Interviewer: The target is Activator of Hsp90 ATPase homologue 1/2-like C-terminal domain-containing protein, from Bacteroidota.

Target sequence: MEAVSFFPKLCTNTSAMTIEKTIEINTAPAKVWRVFTDPAVTKEMGGEYVSGWEPGSSFGWKGPDGNMYSNGVILELIPEQLLKHSLLEVQDPEILLSVITYQLIPHQDATLLAAKEELNYEVTEEQLRDAIEGWEIALRAVKDLAEKI

Starting nanobody, numbered sequentially: QVQLQESGGGLVQAGGSLRLSCAASGHTKFIDTMGWFRQAPGKEREFVGAIEWRSGSTSYADSVKDRFTISRDNAKNTVYLEMNNLKPEDTAVYYCAALLLLRSGSSVIPSLEYWGQGTQVTVSS

In silico complex, binder last:
Amino acid sequence: MEAVSFFPKLCTNTSAMTIEKTIEINTAPAKVWRVFTDPAVTKEMGGEYVSGWEPGSSFGWKGPDGNMYSNGVILELIPEQLLKHSLLEVQDPEILLSVITYQLIPHQDATLLAAKEELNYEVTEEQLRDAIEGWEIALRAVKDLAEKI
Amino acid sequence: QVQLQESGGGLVQAGGSLRLSCAASGHTKFIDTMGWFRQAPGKEREFVGAIEWRSGSTSYADSVKDRFTISRDNAKNTVYLEMNNLKPEDTAVYYCAALLLLRSGSSVIPSLEYWGQGTQVTVSS
């Protein structure tokens, strides 16, 4: 019996990748929430979310050309606090790409917007870096818009 | 974030030509499409033309088809609008726009639209 072989230096790497990003937005949660829910606001970013805004309804982003750039289903919704939705492959909605969770946490006179994406597929290090950069860009766009409305 | 800077506007006589440039900086690796829009006094902003960044495929509004050409320089992250046989009704502020596609499955907002400040084109008769 080799006791050293039982210590876990050699783990099998079967992980679901998770991306977590938080940004502080210097306005109230109600205004941050409007960046998700109000087409008059989202049009300044060139699109809008299309949804029935209840658990089980569809949830997707429509770009300025009228094309859908994402597809999903709302899993959990607490107005001004929590939005959780699936992200499905646009051309094959049987394929789950990820689950995305947004939390709006009041912080003094501001809001912490915490975003989490649980990927349902493996990515390279480069793909992960690009995904993180894409999240940073998107969250900054949300912040900029929320703070000016 | 992407910043767009137009240049090349000015005054030109009817029948003349003008070339606009739009240089993109910042997070340019996410650019999917760049295009040109224009707004004449008292009118709504209207589409002029666009180019898909990877394919080079172009599209144009009917009013400028056959007179305007869009091209790109990927190395300089720059799009061009070559305007020929200009008419007084082409007088407008011309805006550059970029559509960014953030990678699928990686962002809260899969697409973002950015605009330049605009450059004035005036066509005298």

Designer: Every structure here, and every gain, loss or tie, is computed rather than measured.

Interviewer: Is the mutant with S to D at position 111, in CDR3, a stronger binder than the starting design?

Designer: No, it is predicted to be weaker. The serine hydrogen-bonds to target W61 and rests against target Y69. With aspartate, no reliable binding arrangement emerges, perhaps because a charge sits poorly beside those rings. The starting design remains the baseline.

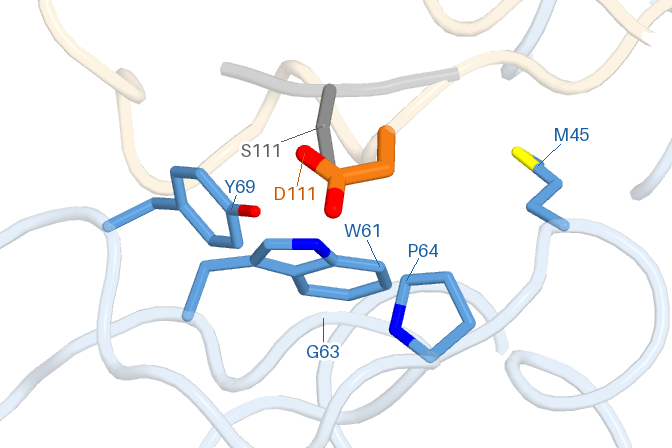
S to D at position 111 near target W61 and Y69, with the old side chain gray, the new one orange and target residues blue. Here and below, any dashes link polar atoms that lie close in one sampled model; only those that persist from model to model count as bonds in the text.

Interviewer: Does P to F at position 110, also in CDR3, improve binding?

Designer: Yes, predicted binding rises sharply. Proline lies against target W61 and Y69, whereas phenylalanine reaches target F36, Y102, W135, A138 and V142, apparently filling a hydrophobic pocket. The binder repositions: its V108 loses a backbone hydrogen bond to target Y49, while its S104 gains hydrogen bonds to target E117 and Y121. This becomes the baseline.

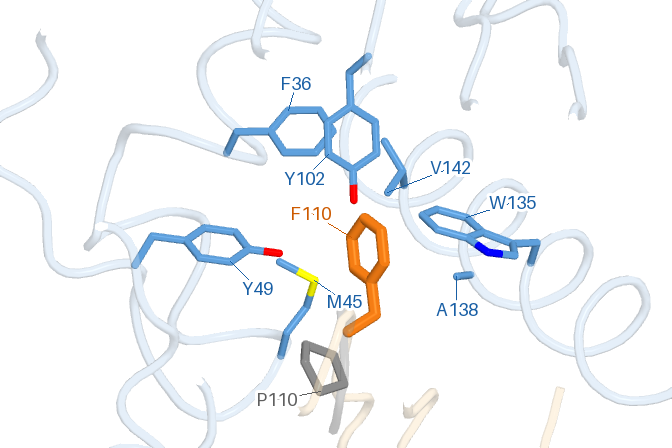
P to F at position 110, with target F36, Y102, W135, A138 and V142.

Interviewer: True or false: L to D at position 112 costs some binding.

Designer: True, the prediction is a loss. This CDR3 leucine nestles against target M45 and A141. Aspartate only grazes them and target E44, and the binder moves. It probably trades useful hydrophobic contact for a charge near another acid.

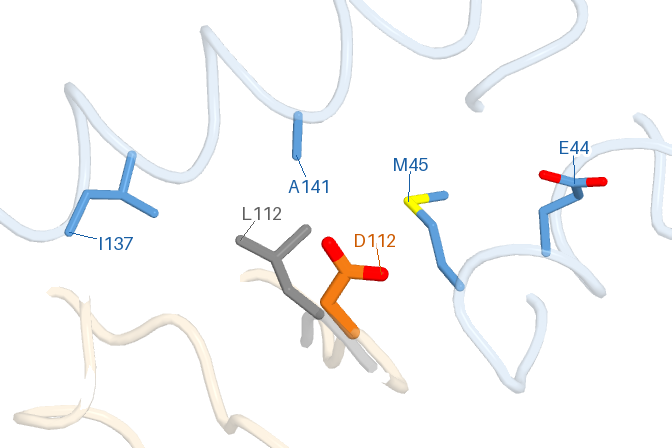
L to D at position 112, with target E44, M45 and A141.

Interviewer: Suppose we swap in S to F at position 106. Is that an upgrade?

Designer: No, it computes as a wash. This CDR3 serine hydrogen-bonds to target E89 and the V90 backbone. Phenylalanine instead lies against target L97 and Y121, with a backbone hydrogen bond to the latter. The new contacts may offset the old, and serine stays.

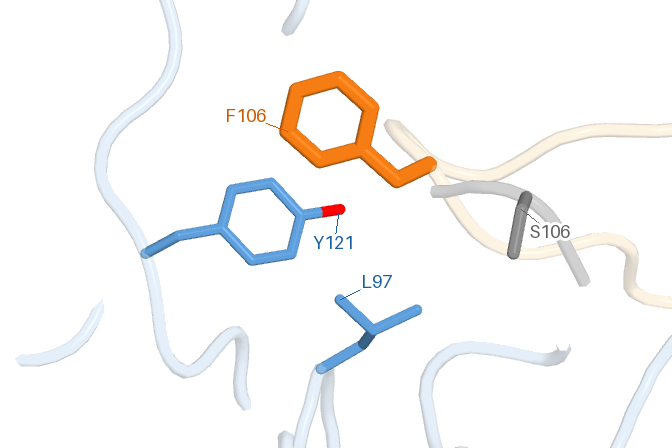
S to F at position 106, with target L97 and Y121.

Interviewer: Any binding benefit from S to G at position 111?

Designer: Yes, a predicted benefit. In the baseline, serine hydrogen-bonds to target W61 and the M45 backbone, which glycine merely brushes. However, binder L101 and V108 gain contact with W61, and binder E113 gains a backbone hydrogen bond to M45. Removing the side chain may let the loop settle closer. We carry G111 forward alongside F110.

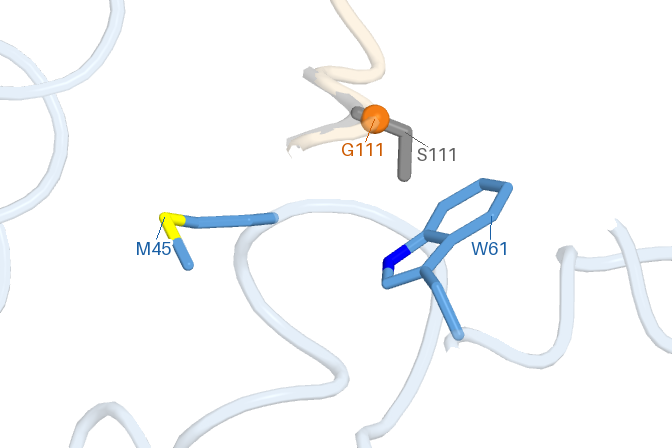
S to G at position 111, with target M45 and W61.

Interviewer: Does F to L at position 110 make a stronger binder than that baseline?

Designer: No, an equivalent one in the predictions. Of the pocket residues phenylalanine touches, leucine keeps only target A138. The contacts don't explain the tie, though leucine does preserve hydrophobic character. F110 stays.

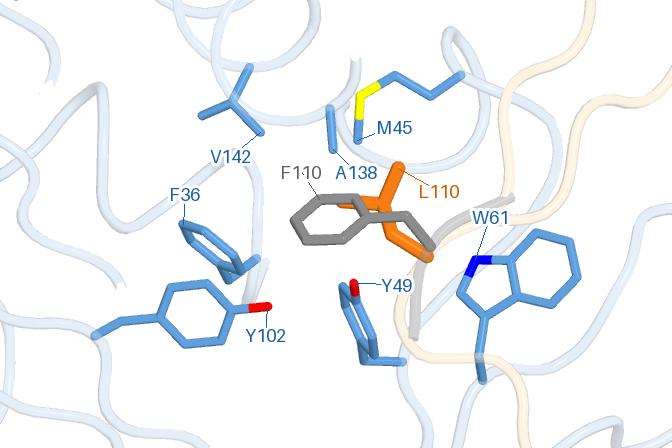
F to L at position 110, with target F36, Y102, A138 and V142.

Interviewer: Does binding go up with F to L at position 30, in CDR1?

Designer: No, predicted binding stays about level. Phenylalanine spreads across target D130, E133, G134 and I137 on a helix. Leucine touches just G134, and binder K29 loses its salt bridge to target E133. Those contacts seem dispensable, but the baseline stands.

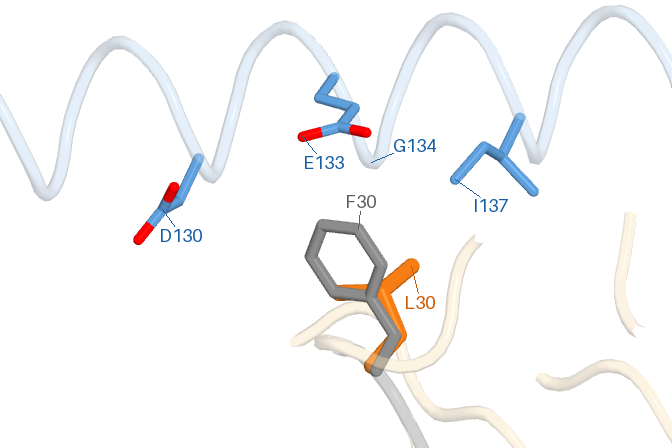
F to L at position 30, with target D130, E133, G134 and I137.

Interviewer: True or false: V to F at position 108, in CDR3, sacrifices binding.

Designer: True, with a large predicted loss. Both residues contact target W61 and Y69 and pair backbones with Y69, but phenylalanine loses valine's backbone hydrogen bond to target S70. Binder L99 and L101 also leave target P64 and W61, respectively. The ring may be too bulky for the loop to seat properly.

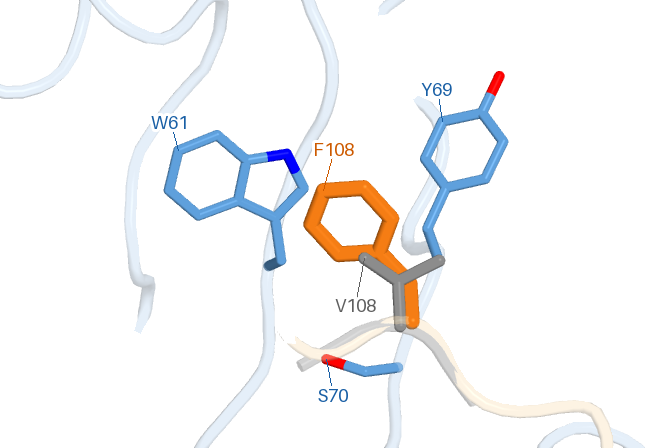
V to F at position 108, with target W61, Y69 and S70.

Interviewer: Would S to I at neighboring position 107 be an upgrade?

Designer: No, it is modelled as a steep downgrade. Serine fits against target S70 and L87 and hydrogen-bonds to the L88 backbone. Isoleucine touches target L87 and Y121 but has no hydroxyl for that bond, and binder S106 loses its bond to target E89. A small polar side chain seems to anchor this stretch.

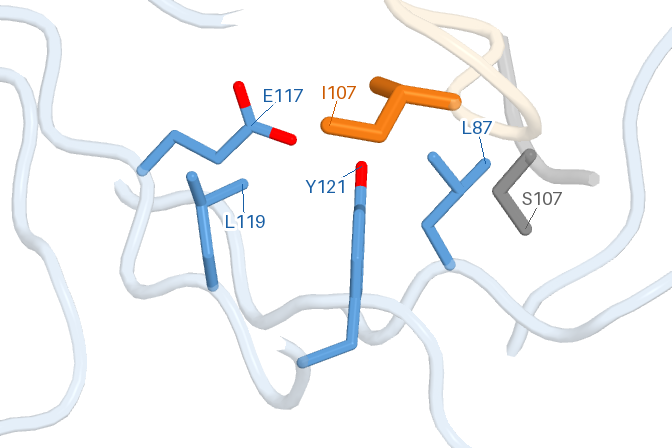
S to I at position 107, with target L87 and Y121.

Interviewer: Is there anything to gain from S to I at position 106?

Designer: No, it's a major predicted liability. Isoleucine gives up serine's hydrogen bonds to target E89 and V90 for contact with target L97 and a backbone bond to Y121. Phenylalanine is tolerated here, so the lost bonds can't be the whole explanation. Isoleucine lacks that ring's close contact with Y121, which may matter, though the two mutants have different baselines.

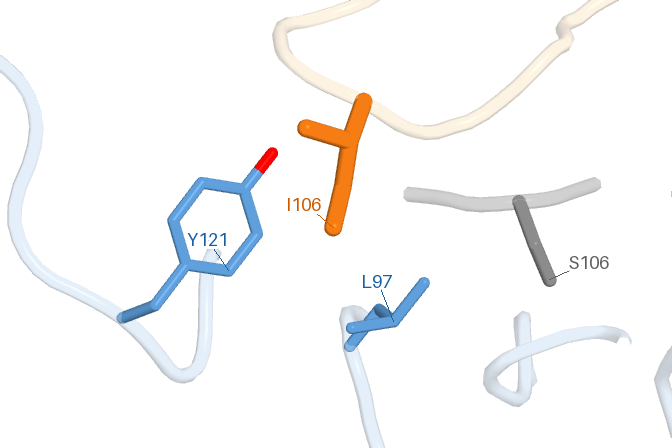
S to I at position 106, with target L97 and Y121.

Interviewer: Is the mutant with E to Y at position 113, in CDR3, stronger?

Designer: No, it computes as weaker. Tyrosine keeps glutamate's backbone bond to target M45 and contact with G46, and adds target P64. These contacts don't account for the decline.

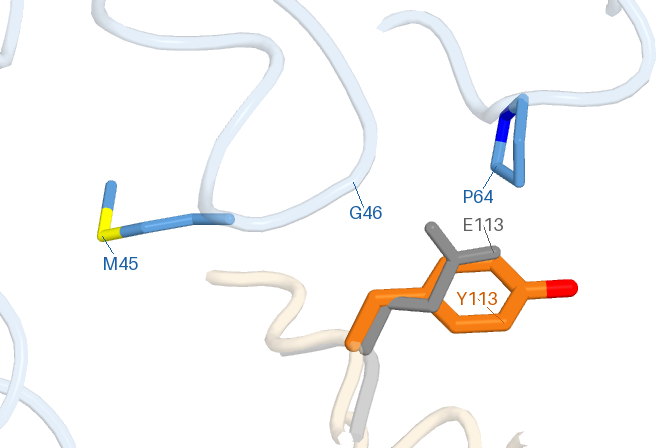
E to Y at position 113, with target M45, G46 and P64.

Interviewer: Does K to R at position 29, in CDR1, help binding?

Designer: No, expected binding is about the same. Both form salt bridges with target D130 and E133, so either positive side chain appears to suit this acidic patch. Lysine stays.

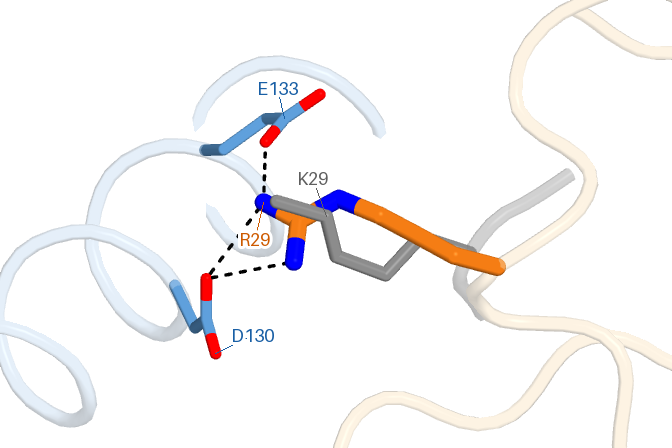
K to R at position 29, with target D130 and E133.

Interviewer: True or false: F to Y at position 110 gives up some binding.

Designer: True, predicted binding falls. Tyrosine keeps target A138 and V142 but exchanges F36, Y102 and W135 for M45 and Y49. Since leucine sheds contacts harmlessly, the likelier problem is accommodating a hydroxyl in a hydrophobic pocket.

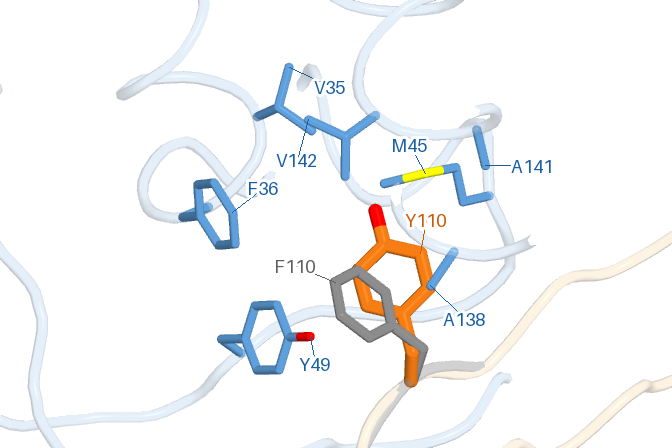
F to Y at position 110, with target F36, M45, Y49, A138 and V142.

Interviewer: Suppose it's F to N at position 110 instead. An upgrade?

Designer: No, a severe downgrade in the predictions. Asparagine abandons phenylalanine's pocket contacts and rests against target W61. The binder repositions, and its L101 and L102 lose target W61 and W135, respectively. Again, the pocket appears to disfavor polar groups.

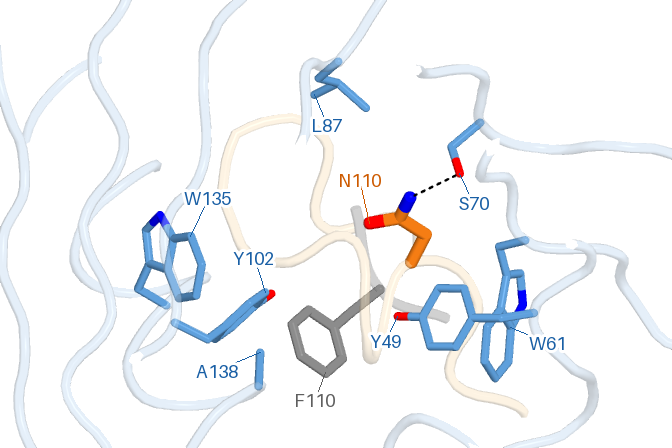
F to N at position 110, with target W61, Y102, W135 and A138.

Interviewer: Any benefit from V to H at position 108?

Designer: None, predicted binding drops steeply. Histidine retains the contact and backbone pairing with target Y69, but loses valine's hold on target W61 and S70. Binder L99 and L101 disengage as they do with phenylalanine, suggesting that rings fit badly here.

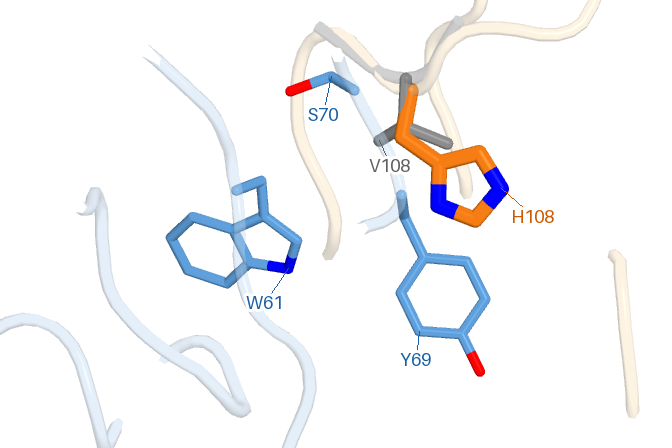
V to H at position 108, with target W61, Y69 and S70.

Interviewer: Does H to I at position 27, in CDR1, give a stronger binder?

Designer: No, the two are modelled as equivalent. Isoleucine keeps histidine's contact with target I137 but drops its hydrogen bond to target E133, which apparently contributes little. The baseline is unchanged.

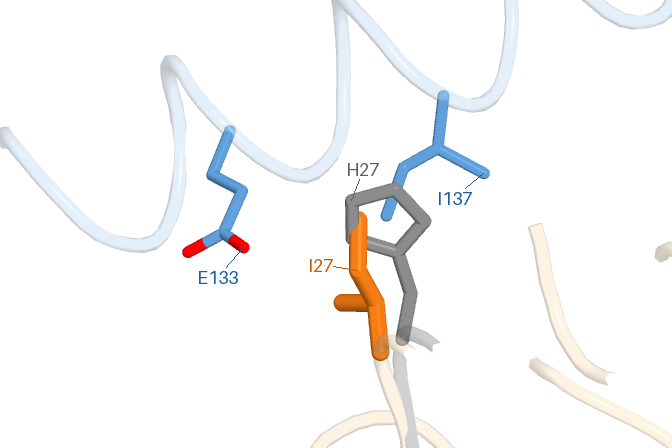
H to I at position 27, with target E133 and I137.

Interviewer: Does the substitution V to I at position 108 improve binding?

Designer: No, predicted binding worsens, though less than with the rings. Isoleucine preserves valine's interactions with target W61, Y69 and S70, so the contacts offer no explanation. Space may be too tight for even one extra carbon.

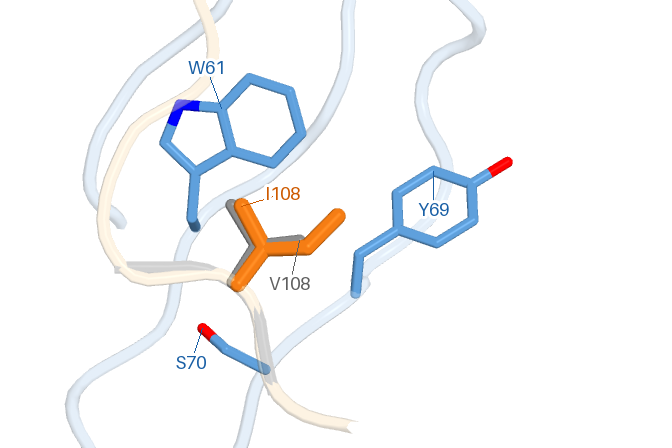
V to I at position 108, with target W61, Y69 and S70.

Interviewer: True or false: G to V at position 105, in CDR3, weakens binding.

Designer: True, the computed loss is large. Glycine only skims target E89, L97 and Y121. Valine presses against target Y121, V123 and Q127, but binder L101 loses target W61, and binder L102 slides from target G134 and W135 to I137 and A138. The loop may need glycine's small size or backbone flexibility.

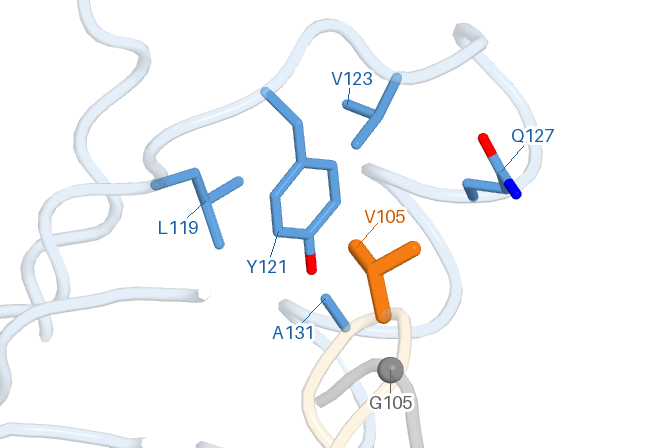
G to V at position 105, with target Y121, V123 and Q127.

Interviewer: Which design is best overall?

Designer: The one combining P to F at position 110 with S to G at position 111. It is predicted to bind far better than the starting nanobody, with a confidently modelled interface.

Final sequence: QVQLQESGGGLVQAGGSLRLSCAASGHTKFIDTMGWFRQAPGKEREFVGAIEWRSGSTSYADSVKDRFTISRDNAKNTVYLEMNNLKPEDTAVYYCAALLLLRSGSSVIFGLEYWGQGTQVTVSS

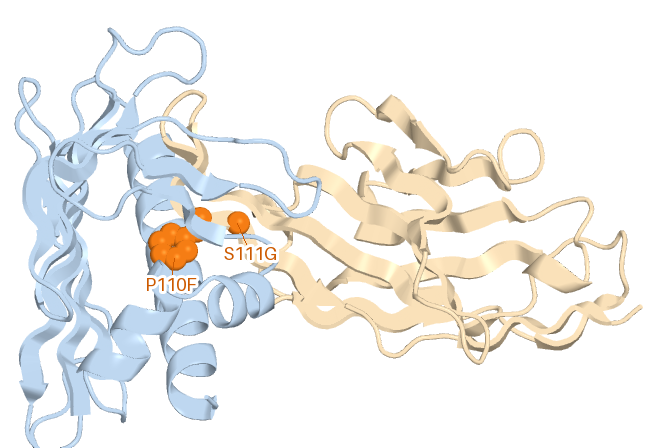
The final complex, with the target pale blue, the binder pale orange and the side chains that differ from the start as orange spheres.

Interviewer: What does this target want from a binder?

Designer: The predictions favor a closely fitting CDR3. Position 110 needs a nonpolar side chain, phenylalanine or leucine, at the pocket formed by target F36, Y102, W135, A138 and V142. Beside target W61, they favor glycine at 111 and valine at 108. They also favor leucine at 112 against target M45, glycine at 105, serine at 107 to bond with the target backbone, and glutamate over tyrosine at 113. Position 106 accepts serine or phenylalanine. CDR1 tolerates the substitutions tried at 27, 29 and 30, with either lysine or arginine at 29 facing the target's acidic patch.

The predictions argue against polar groups at 110, aspartate at 111 or 112, larger residues at 108, and branched hydrophobic replacements at 105 to 107, even when those bring new contacts.